# A helical minibinder against an RND efflux permease

The target is a bacterial efflux RND transporter permease subunit, possibly just one domain of it, and the binder is a 90-residue miniprotein.

Target sequence: VRASQDVPLDVFPEFAPPMVEVQTEAPGLSTEEVEALVTTPLEVAVNGTPGLSTLRSKSVLGLSSVQLIFREGTDVVRARQLVQERIAIAAPRL

Starting design: LSKEALREYVVIARFYMLLSAAPGKSLEEAKRIADERYGPGVFDRYLRKYERVAERYGISLEELIELVDSVEEFFEFMREFLKKLIKKEQ

Predicted structure:
Amino acid sequence: VRASQDVPLDVFPEFAPPMVEVQTEAPGLSTEEVEALVTTPLEVAVNGTPGLSTLRSKSVLGLSSVQLIFREGTDVVRARQLVQERIAIAAPRL
Amino acid sequence: LSKEALREYVVIARFYMLLSAAPGKSLEEAKRIADERYGPGVFDRYLRKYERVAERYGISLEELIELVDSVEEFFEFMREFLKKLIKKEQ
């Protein structure tokens, strides 16, 4: 699932910290290849995003998922923009 | 690439992330932050893993520390490392 534009965080504030998820398809790559060549470069690229609280990831056959959870009060729209900018740094390696 | 080479790539990248969390290229600060966020012993565990990889391929801890201020330079460093891995496994 790609980062959702319609998540209504303002409607459910008490249990929904700001989150951005980056999913990348990598057909033909093993789990180890996805982790090394897709997931880890993405993690490095987004690791310094302002307001980031937790960085989690999952690499499986042909798919990378990187989840960025932000501190309360972080503007989700801005966080998504900053994440997209940082991913652009990693994209030439993918 | 072998599974071993892919793991070594991941070790370098993950340790870089731990180093880059601290201001001023301070190993003490990086360790404190990593242990606070991920639990005691996490920084030292990755440092040991990195040291084995670094010795095997002739890279230094100081080289990696110098890259914490520029992710773009880190990616260039890793691109060159990947080329060496591919060449060596041919």
């Amino acid at each position: 699932v790609r980062a959702s534009q319609d998540v209504p965080l303002d409607v459910f504030p008490e249990f929904a910290p700001p989150m951005v998820e980056v999913q990348t398809e990598a057909p033909g790559l093993s789990t180890e290849e996805v982790e090394a060549l897709v997931t880890t470069p993405l993690e490095v690229a987004v690791n310094g995003t302002p307001g980031l609280s937790t960085l989690r990831s999952k690499s499986v056959l042909g798919l990378s998922s990187v989840q960025l959870i932000f501190r309360e009060g972080t503007d989700v729209v801005r966080a998504r923009q900053l994440v997209q900018e940082r991913i652009a740094i990693a994209a030439p390696r993918l | 690439l072998s599974k071993e080479a892919l793991r070594e790539y991941v070790v370098i990248a993950r340790f870089y992330m731990l180093l880059s969390a601290a201001p001023g290229k301070s190993l003490e600060e990086a360790k404190r932050i990593a242990d606070e966020r991920y639990g005691p012993g996490v920084f030292d565990r990755y440092l040991r893993k990195y040291e084995r990889v670094a010795e095997r391929y002739g890279i230094s801890l100081e080289e990696l520390i110098e890259l914490v201020d520029s992710v773009e330079e880190f990616f260039e460093f890793m691109r060159e490392f990947l080329k060496k891995l591919i060449k060596k496994e041919q």

The binder rests on its first and fifth helices. Along helix 1, Lys3 and Arg14 form salt bridges with target glutamates, Leu6, Tyr9 and Val10 gather around target Ala36, and Tyr16, Met17 and Ser20 cover the stretch from target Glu43 to Asn47. From helix 5, Phe74 and Phe75 meet target Val44, while Arg79 leans on target Arg93.

All structures and binding changes here come from a model's predictions, not from measurements. Each step alters the reference, the best design so far.

## Helix 1 and the target's glutamates

Q: What does R14P do to the starting design?

A: It is predicted to destabilize the complex severely, and the model cannot place the binder reliably. Binder Arg14 forms salt bridges with target Glu35 and Glu43. Proline removes that charge and also tends to break helices, so either effect could be responsible.

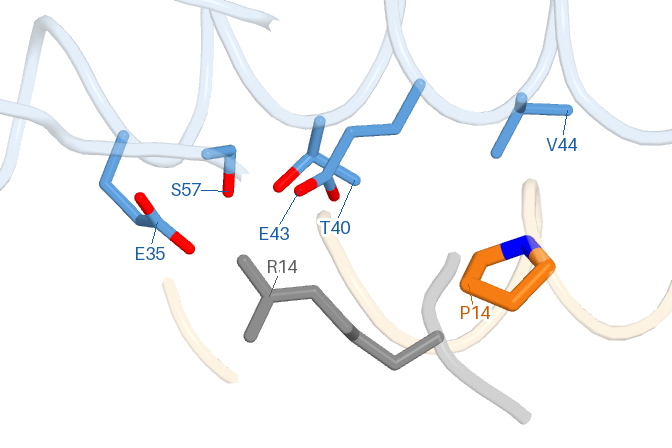
R14P near target Glu35, Glu43 and Ser57, with the old side chain gray, the new one orange and target residues blue. Only one of the repeated predictions is pictured each time, with dashes for its possible hydrogen bonds; the text follows the consensus of the predictions, so the two can differ.

Q: How does V10T fare?

A: It is predicted to be harmless, and the reference stays. Binder Val10 touches target Glu35 and Ala36, whereas threonine, similar in shape but more polar, keeps only Glu35. The Ala36 contact seems dispensable here.

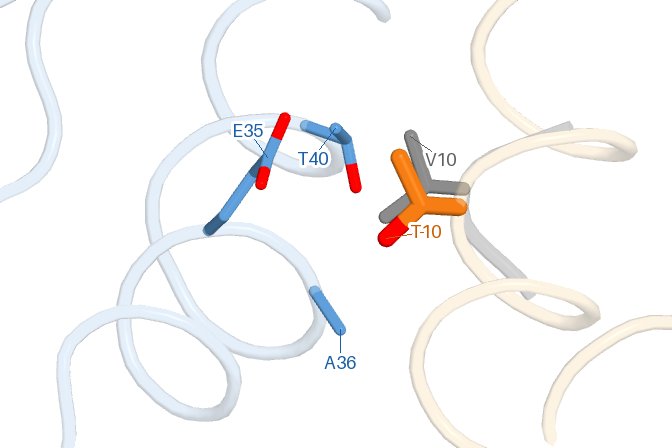
V10T beside target Glu35, Ala36 and Thr40.

Q: And L6N, a turn earlier in the helix?

A: It comes out behind in the prediction. Binder Leu6 lies across target Glu32, Glu33 and Ala36, but the shorter, polar asparagine misses Glu32. The binder also loses Lys3's salt bridge to Glu32 and Ser20's hydrogen bond to target Asn47. Leucine's nonpolar bulk probably helps seat this helix.

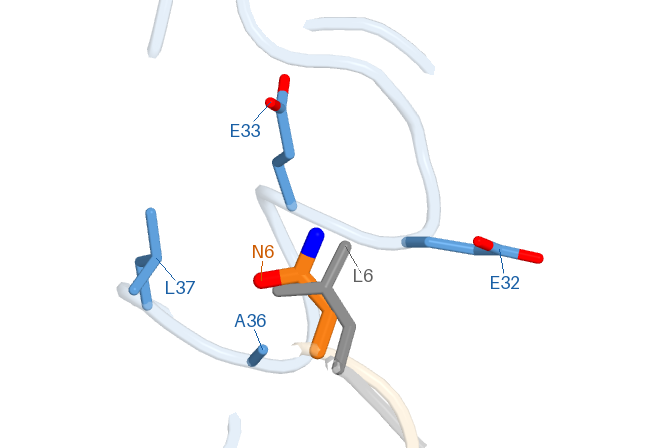
L6N with target Glu32, Glu33, Ala36 and Leu37.

## Helix 5 and the flanking contacts

Q: What follows from M78L?

A: The prediction is essentially unchanged. Binder Met78 has no consistent partner on the target. Leucine reaches target Arg93, but binder Ser20 loses its bond to target Asn47, and the substitution is not kept.

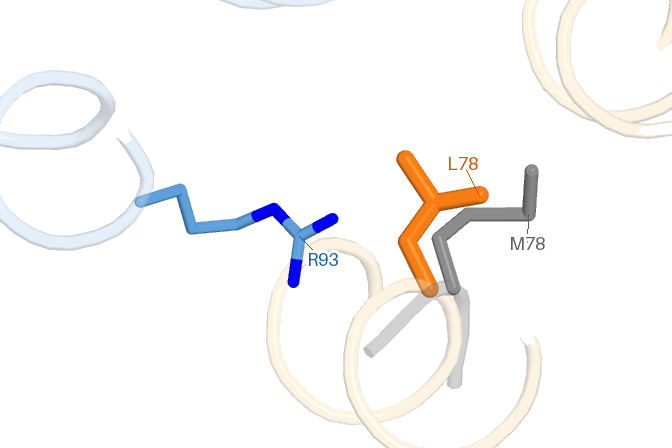
M78L next to target Arg93.

Q: Back on helix 1, what about A13G?

A: It is predicted to be harmless but is not adopted. Alanine and glycine both only graze target Thr40 and Val44, so the methyl group apparently adds little. Binder Met17 trades target Val44 for Leu55.

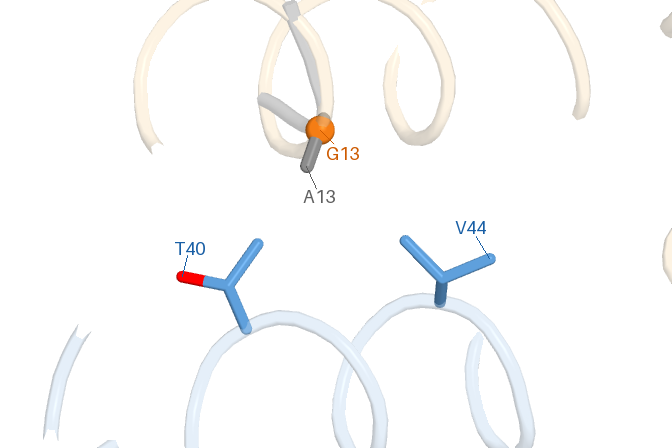
A13G facing target Thr40 and Val44.

Q: What is the effect of R79K?

A: It comes out level in the prediction, so arginine stays. Binder Arg79 rests against target Arg93, while lysine makes no lasting contact. That contact looks expendable, at least when the replacement is also long and positive.

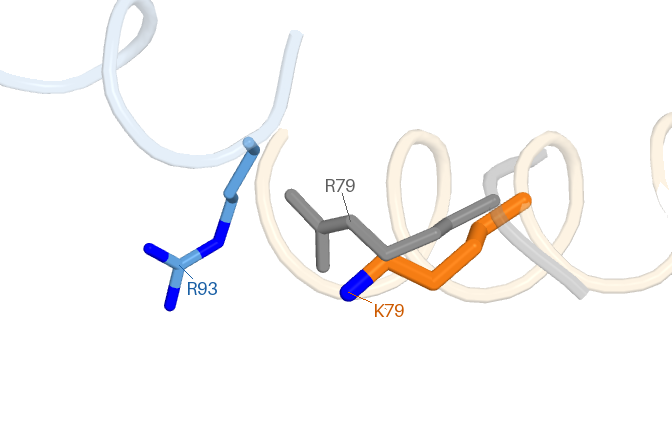
R79K near target Arg93.

Q: How do R37K and F75Y fare together?

A: The pair is predicted to be neutral and is set aside. On helix 2, binder Lys37 brushes target Ser53, where arginine had no regular partner. Binder Tyr75 keeps most of phenylalanine's packing and hydrogen-bonds to the backbone of target Pro41 and Ala45. Binder Val71 gains target Val44, but the bond from Ser20 to target Asn47 disappears.

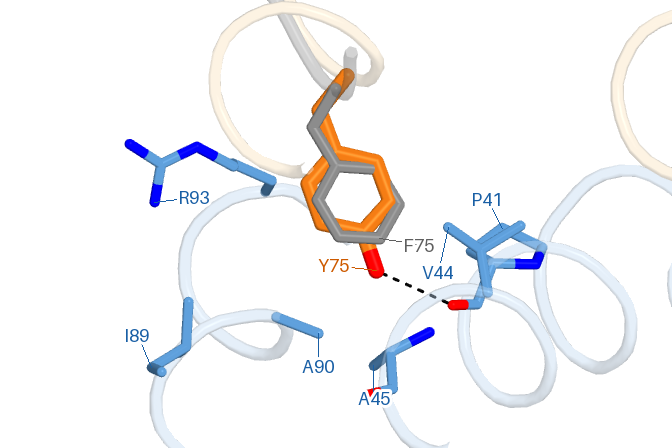
F75Y among target Pro41, Val44, Ala45, Ala90 and Arg93.

Q: What about L6V with R79V?

A: Together they are predicted to be very harmful, leaving no dependable binding arrangement. Binder Leu6 had covered target Glu32, Glu33 and Ala36, and Arg79 had met target Arg93. Valine is shorter than both and less suited to helices, but the two effects cannot be separated.

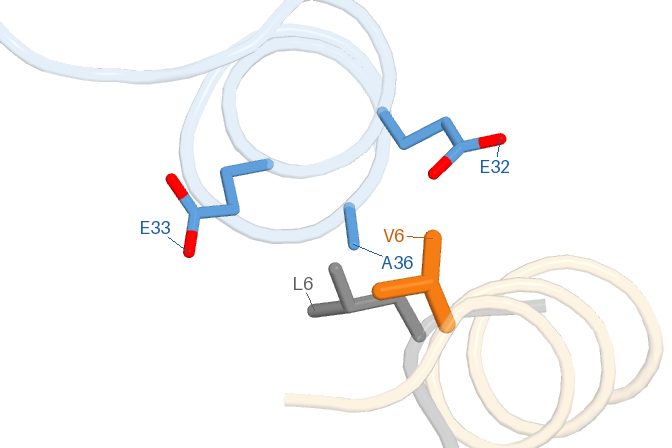
L6V beside target Glu32, Glu33 and Ala36.

Q: And D69S with F75Y?

A: This pair comes out ahead in the prediction and becomes the reference. Binder position 69, on helix 4, stays clear of the target. Tyr75 packs against target Pro41, Val44, Ala90 and Arg93, and adds a hydrogen bond to Pro41's backbone that phenylalanine cannot make. Binder Arg14, Arg37 and Tyr38 gain packing with target Glu35, Ser53 and Leu55 respectively, while Met17 leaves Val44. Since F75Y brings no gain alongside R37K, tyrosine alone cannot be credited.

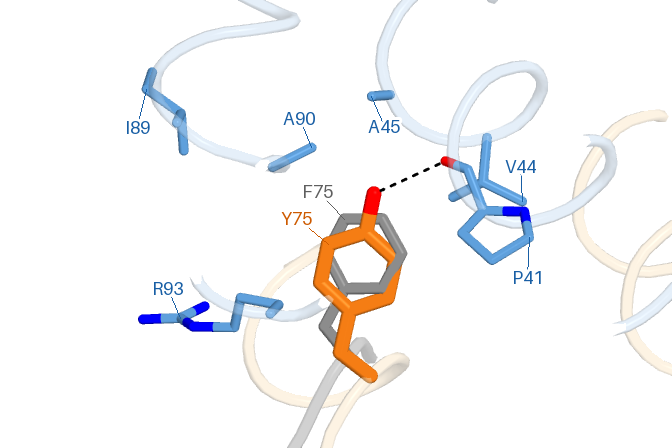
F75Y with target Pro41, Val44, Ala90 and Arg93 around it.

## The target helix from Ala36 to Asn47

Q: What does Y9I do to the new reference?

A: It is predicted to be harmless, and tyrosine stays. Both side chains lie against target Ala36, so this small nonpolar spot does not seem to need an aromatic ring.

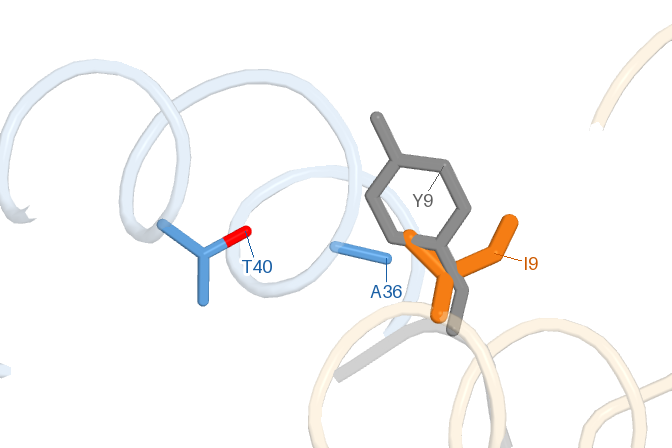
Y9I near target Ala36 and Thr40.

Q: How does M17I fare?

A: It is predicted to stabilize the complex and is carried forward. Binder Met17 touches target Glu43, Asn47 and Leu55. Isoleucine packs against Glu43 and Val44 and keeps the backbone hydrogen bond to Asn47. A compact, branched side chain may fit Val44 better, enough to outweigh the binder's loss of the Lys3 salt bridge and some packing by Val10 and Arg14.

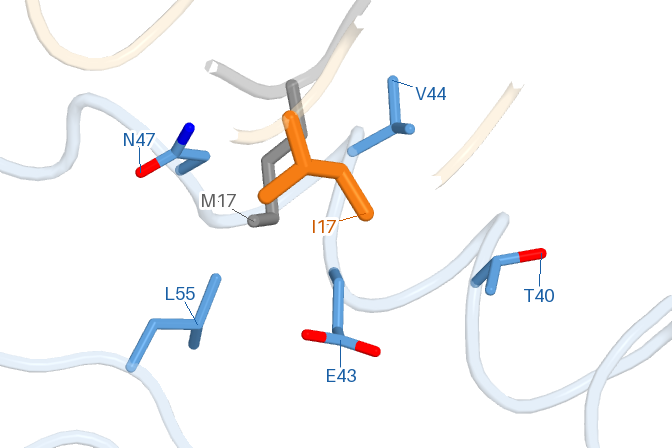
M17I among target Glu43, Val44, Asn47 and Leu55.

Q: What happens with V71E?

A: It comes out far behind in the prediction. Binder Val71 sits against target Val44. Glutamate instead forms a salt bridge with target Arg86, and binder Tyr75 loses its packing with target Pro41. The new ion pair is apparently poor compensation for disturbing a nonpolar patch.

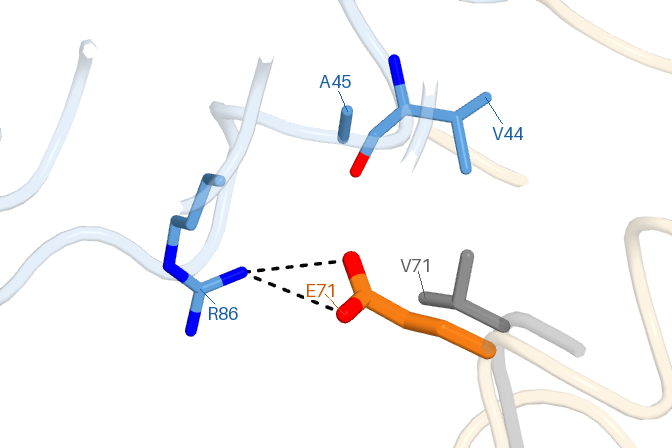
V71E with target Val44, Ala45 and Arg86.

Q: And I12V?

A: It is predicted to be harmful. Neither side chain has a regular contact with the target, so the interface does not explain this. The smaller valine may loosen the binder's own packing.

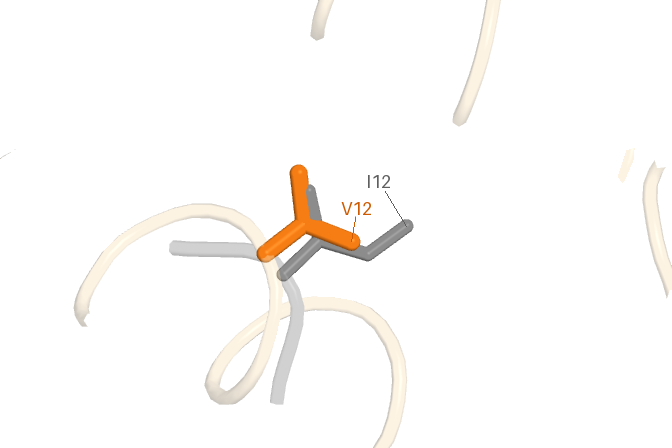
I12V, with no target residue close enough to be drawn.

Q: What do A13M and L47M do together?

A: They leave the prediction about where it was and are not kept. Binder Ala13 now touches target Thr40, and methionine extends to Pro41 as well. Binder position 47, on helix 3, stays out of the interface. Taken with A13G, this suggests position 13 accepts a range of sizes.

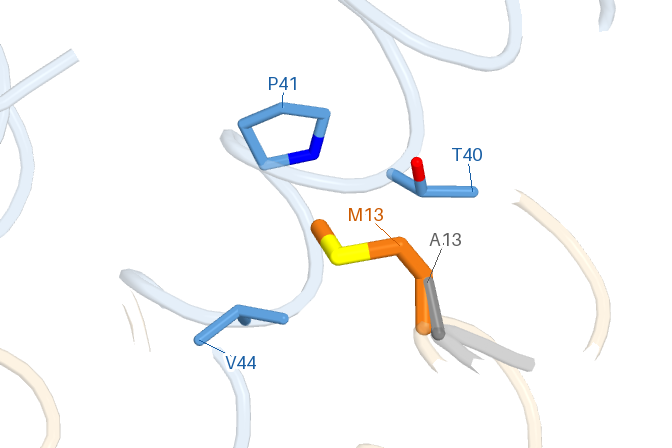
A13M beside target Thr40, Pro41 and Val44.

## Both helices along the contact face

Q: What comes of L6K with R79W?

A: The pair is predicted to destabilize the complex greatly, and no trustworthy placement emerges. Binder Leu6 had covered target Glu32, Glu33 and Ala36, and Arg79 now had a hydrogen bond to target Arg93's backbone. Lysine might seem suited to the glutamates, but it replaces a nonpolar side chain, while tryptophan adds bulk. Either could be at fault.

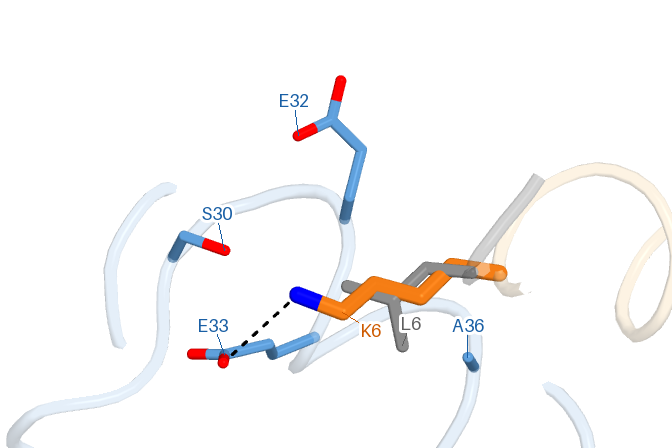
L6K near target Ser30, Glu32, Glu33 and Ala36.

Q: How do R14G and V71L fare?

A: They come out far behind in the prediction. Glycine gives up binder Arg14's salt bridges to target Glu35 and Glu43 and its hydrogen bond to Ser57. Binder Leu71 keeps target Val44 and adds Ala45 and Ile89, and Lys3 regains its salt bridge. Losing arginine is the likelier cause, in line with R14P, though this step does not isolate it.

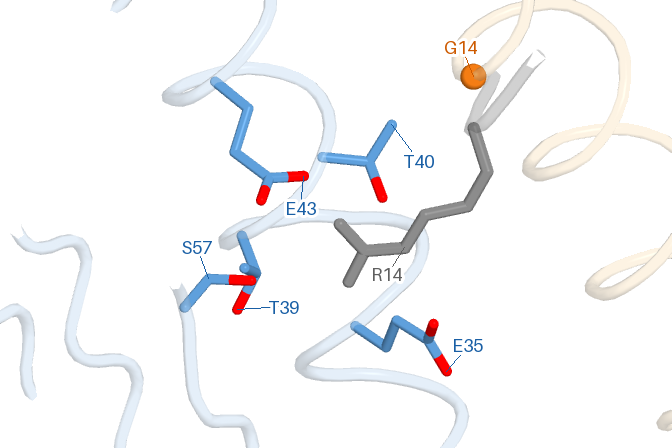
R14G facing target Glu35, Glu43 and Ser57.

Q: What about S20Y?

A: It is predicted to be harmful. Binder Ser20 hydrogen-bonds to target Asn47, whereas tyrosine lies across Asn47 and Gly48 without that bond. Although binder Lys3, Val10 and Ile17 gain contacts, this loop seems to suit a small polar partner better than a large ring.

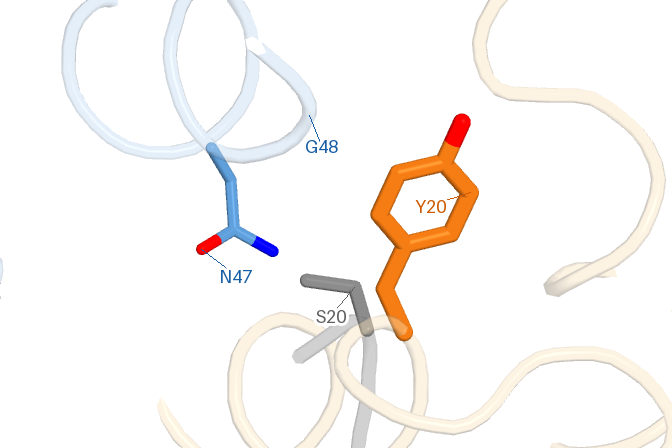
S20Y next to target Asn47 and Gly48.

Q: What is the result of Y16V?

A: The substitution is predicted to destabilize the complex sharply. Binder Tyr16 covers target Val44, which valine fails to reach, and binder Tyr75 loses Val44 too. The large ring probably helps hold that cluster together.

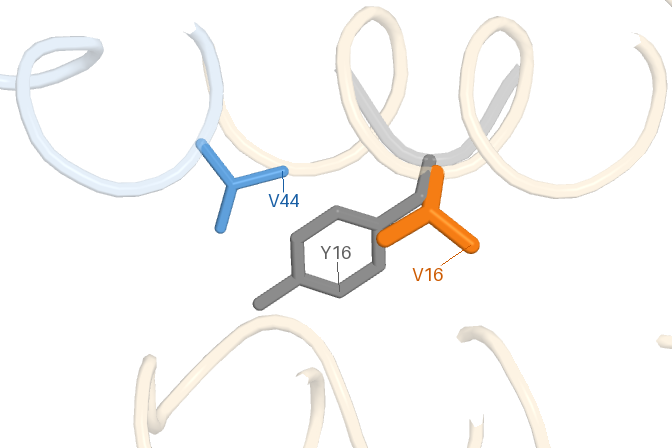
Y16V opposite target Val44.

Q: And R79I?

A: It comes out behind in the prediction. Binder Arg79's hydrogen bond to the backbone of target Arg93 goes, and isoleucine finds no partner. Lysine also lacked contact in an earlier reference at no predicted cost, so length, charge or helix preference may matter more than the bond itself.

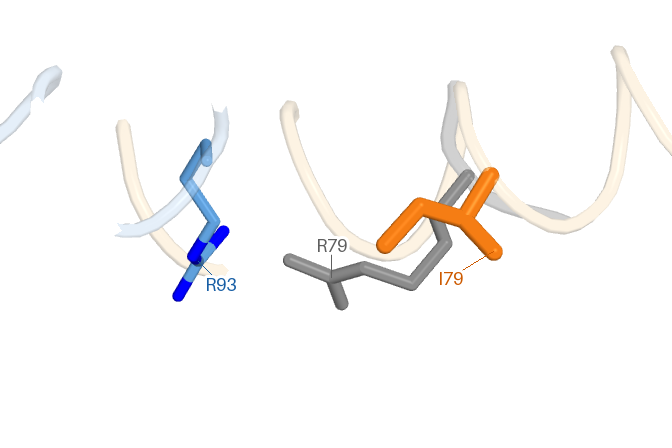
R79I near target Arg93.

## The whole interface

The best design carries M17I, D69S and F75Y. It comes out far ahead of the start in the prediction, with a confidently modelled interface.

Final design: LSKEALREYVVIARFYILLSAAPGKSLEEAKRIADERYGPGVFDRYLRKYERVAERYGISLEELIELVSSVEEFYEFMREFLKKLIKKEQ

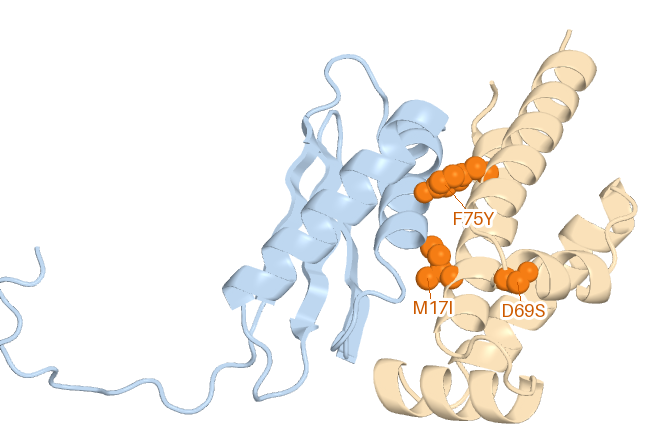
The final complex, with the target pale blue, the binder pale orange and the side chains that differ from the start as orange spheres.

The predictions favor a nonpolar cluster around target Val44, built from a large ring at binder position 16, isoleucine at 17, a nonpolar residue at 71 and aromatics at 74 and 75. Tyrosine at 75 can also bond to the target's backbone, though its separate benefit is unproven.

Around that cluster, they favor binder Arg14 between target Glu35 and Glu43, Leu6 over target Ala36, a small polar residue at 20 facing target Asn47, and arginine or lysine at 79. Binder positions 9, 10, 13 and 78 appear more forgiving.

They argue against removing Arg14, shrinking Tyr16 or Ile12, and placing asparagine at 6, glutamate at 71, a bulky ring at 20 or isoleucine at 79. In these models, extra contacts alone do not make a better design.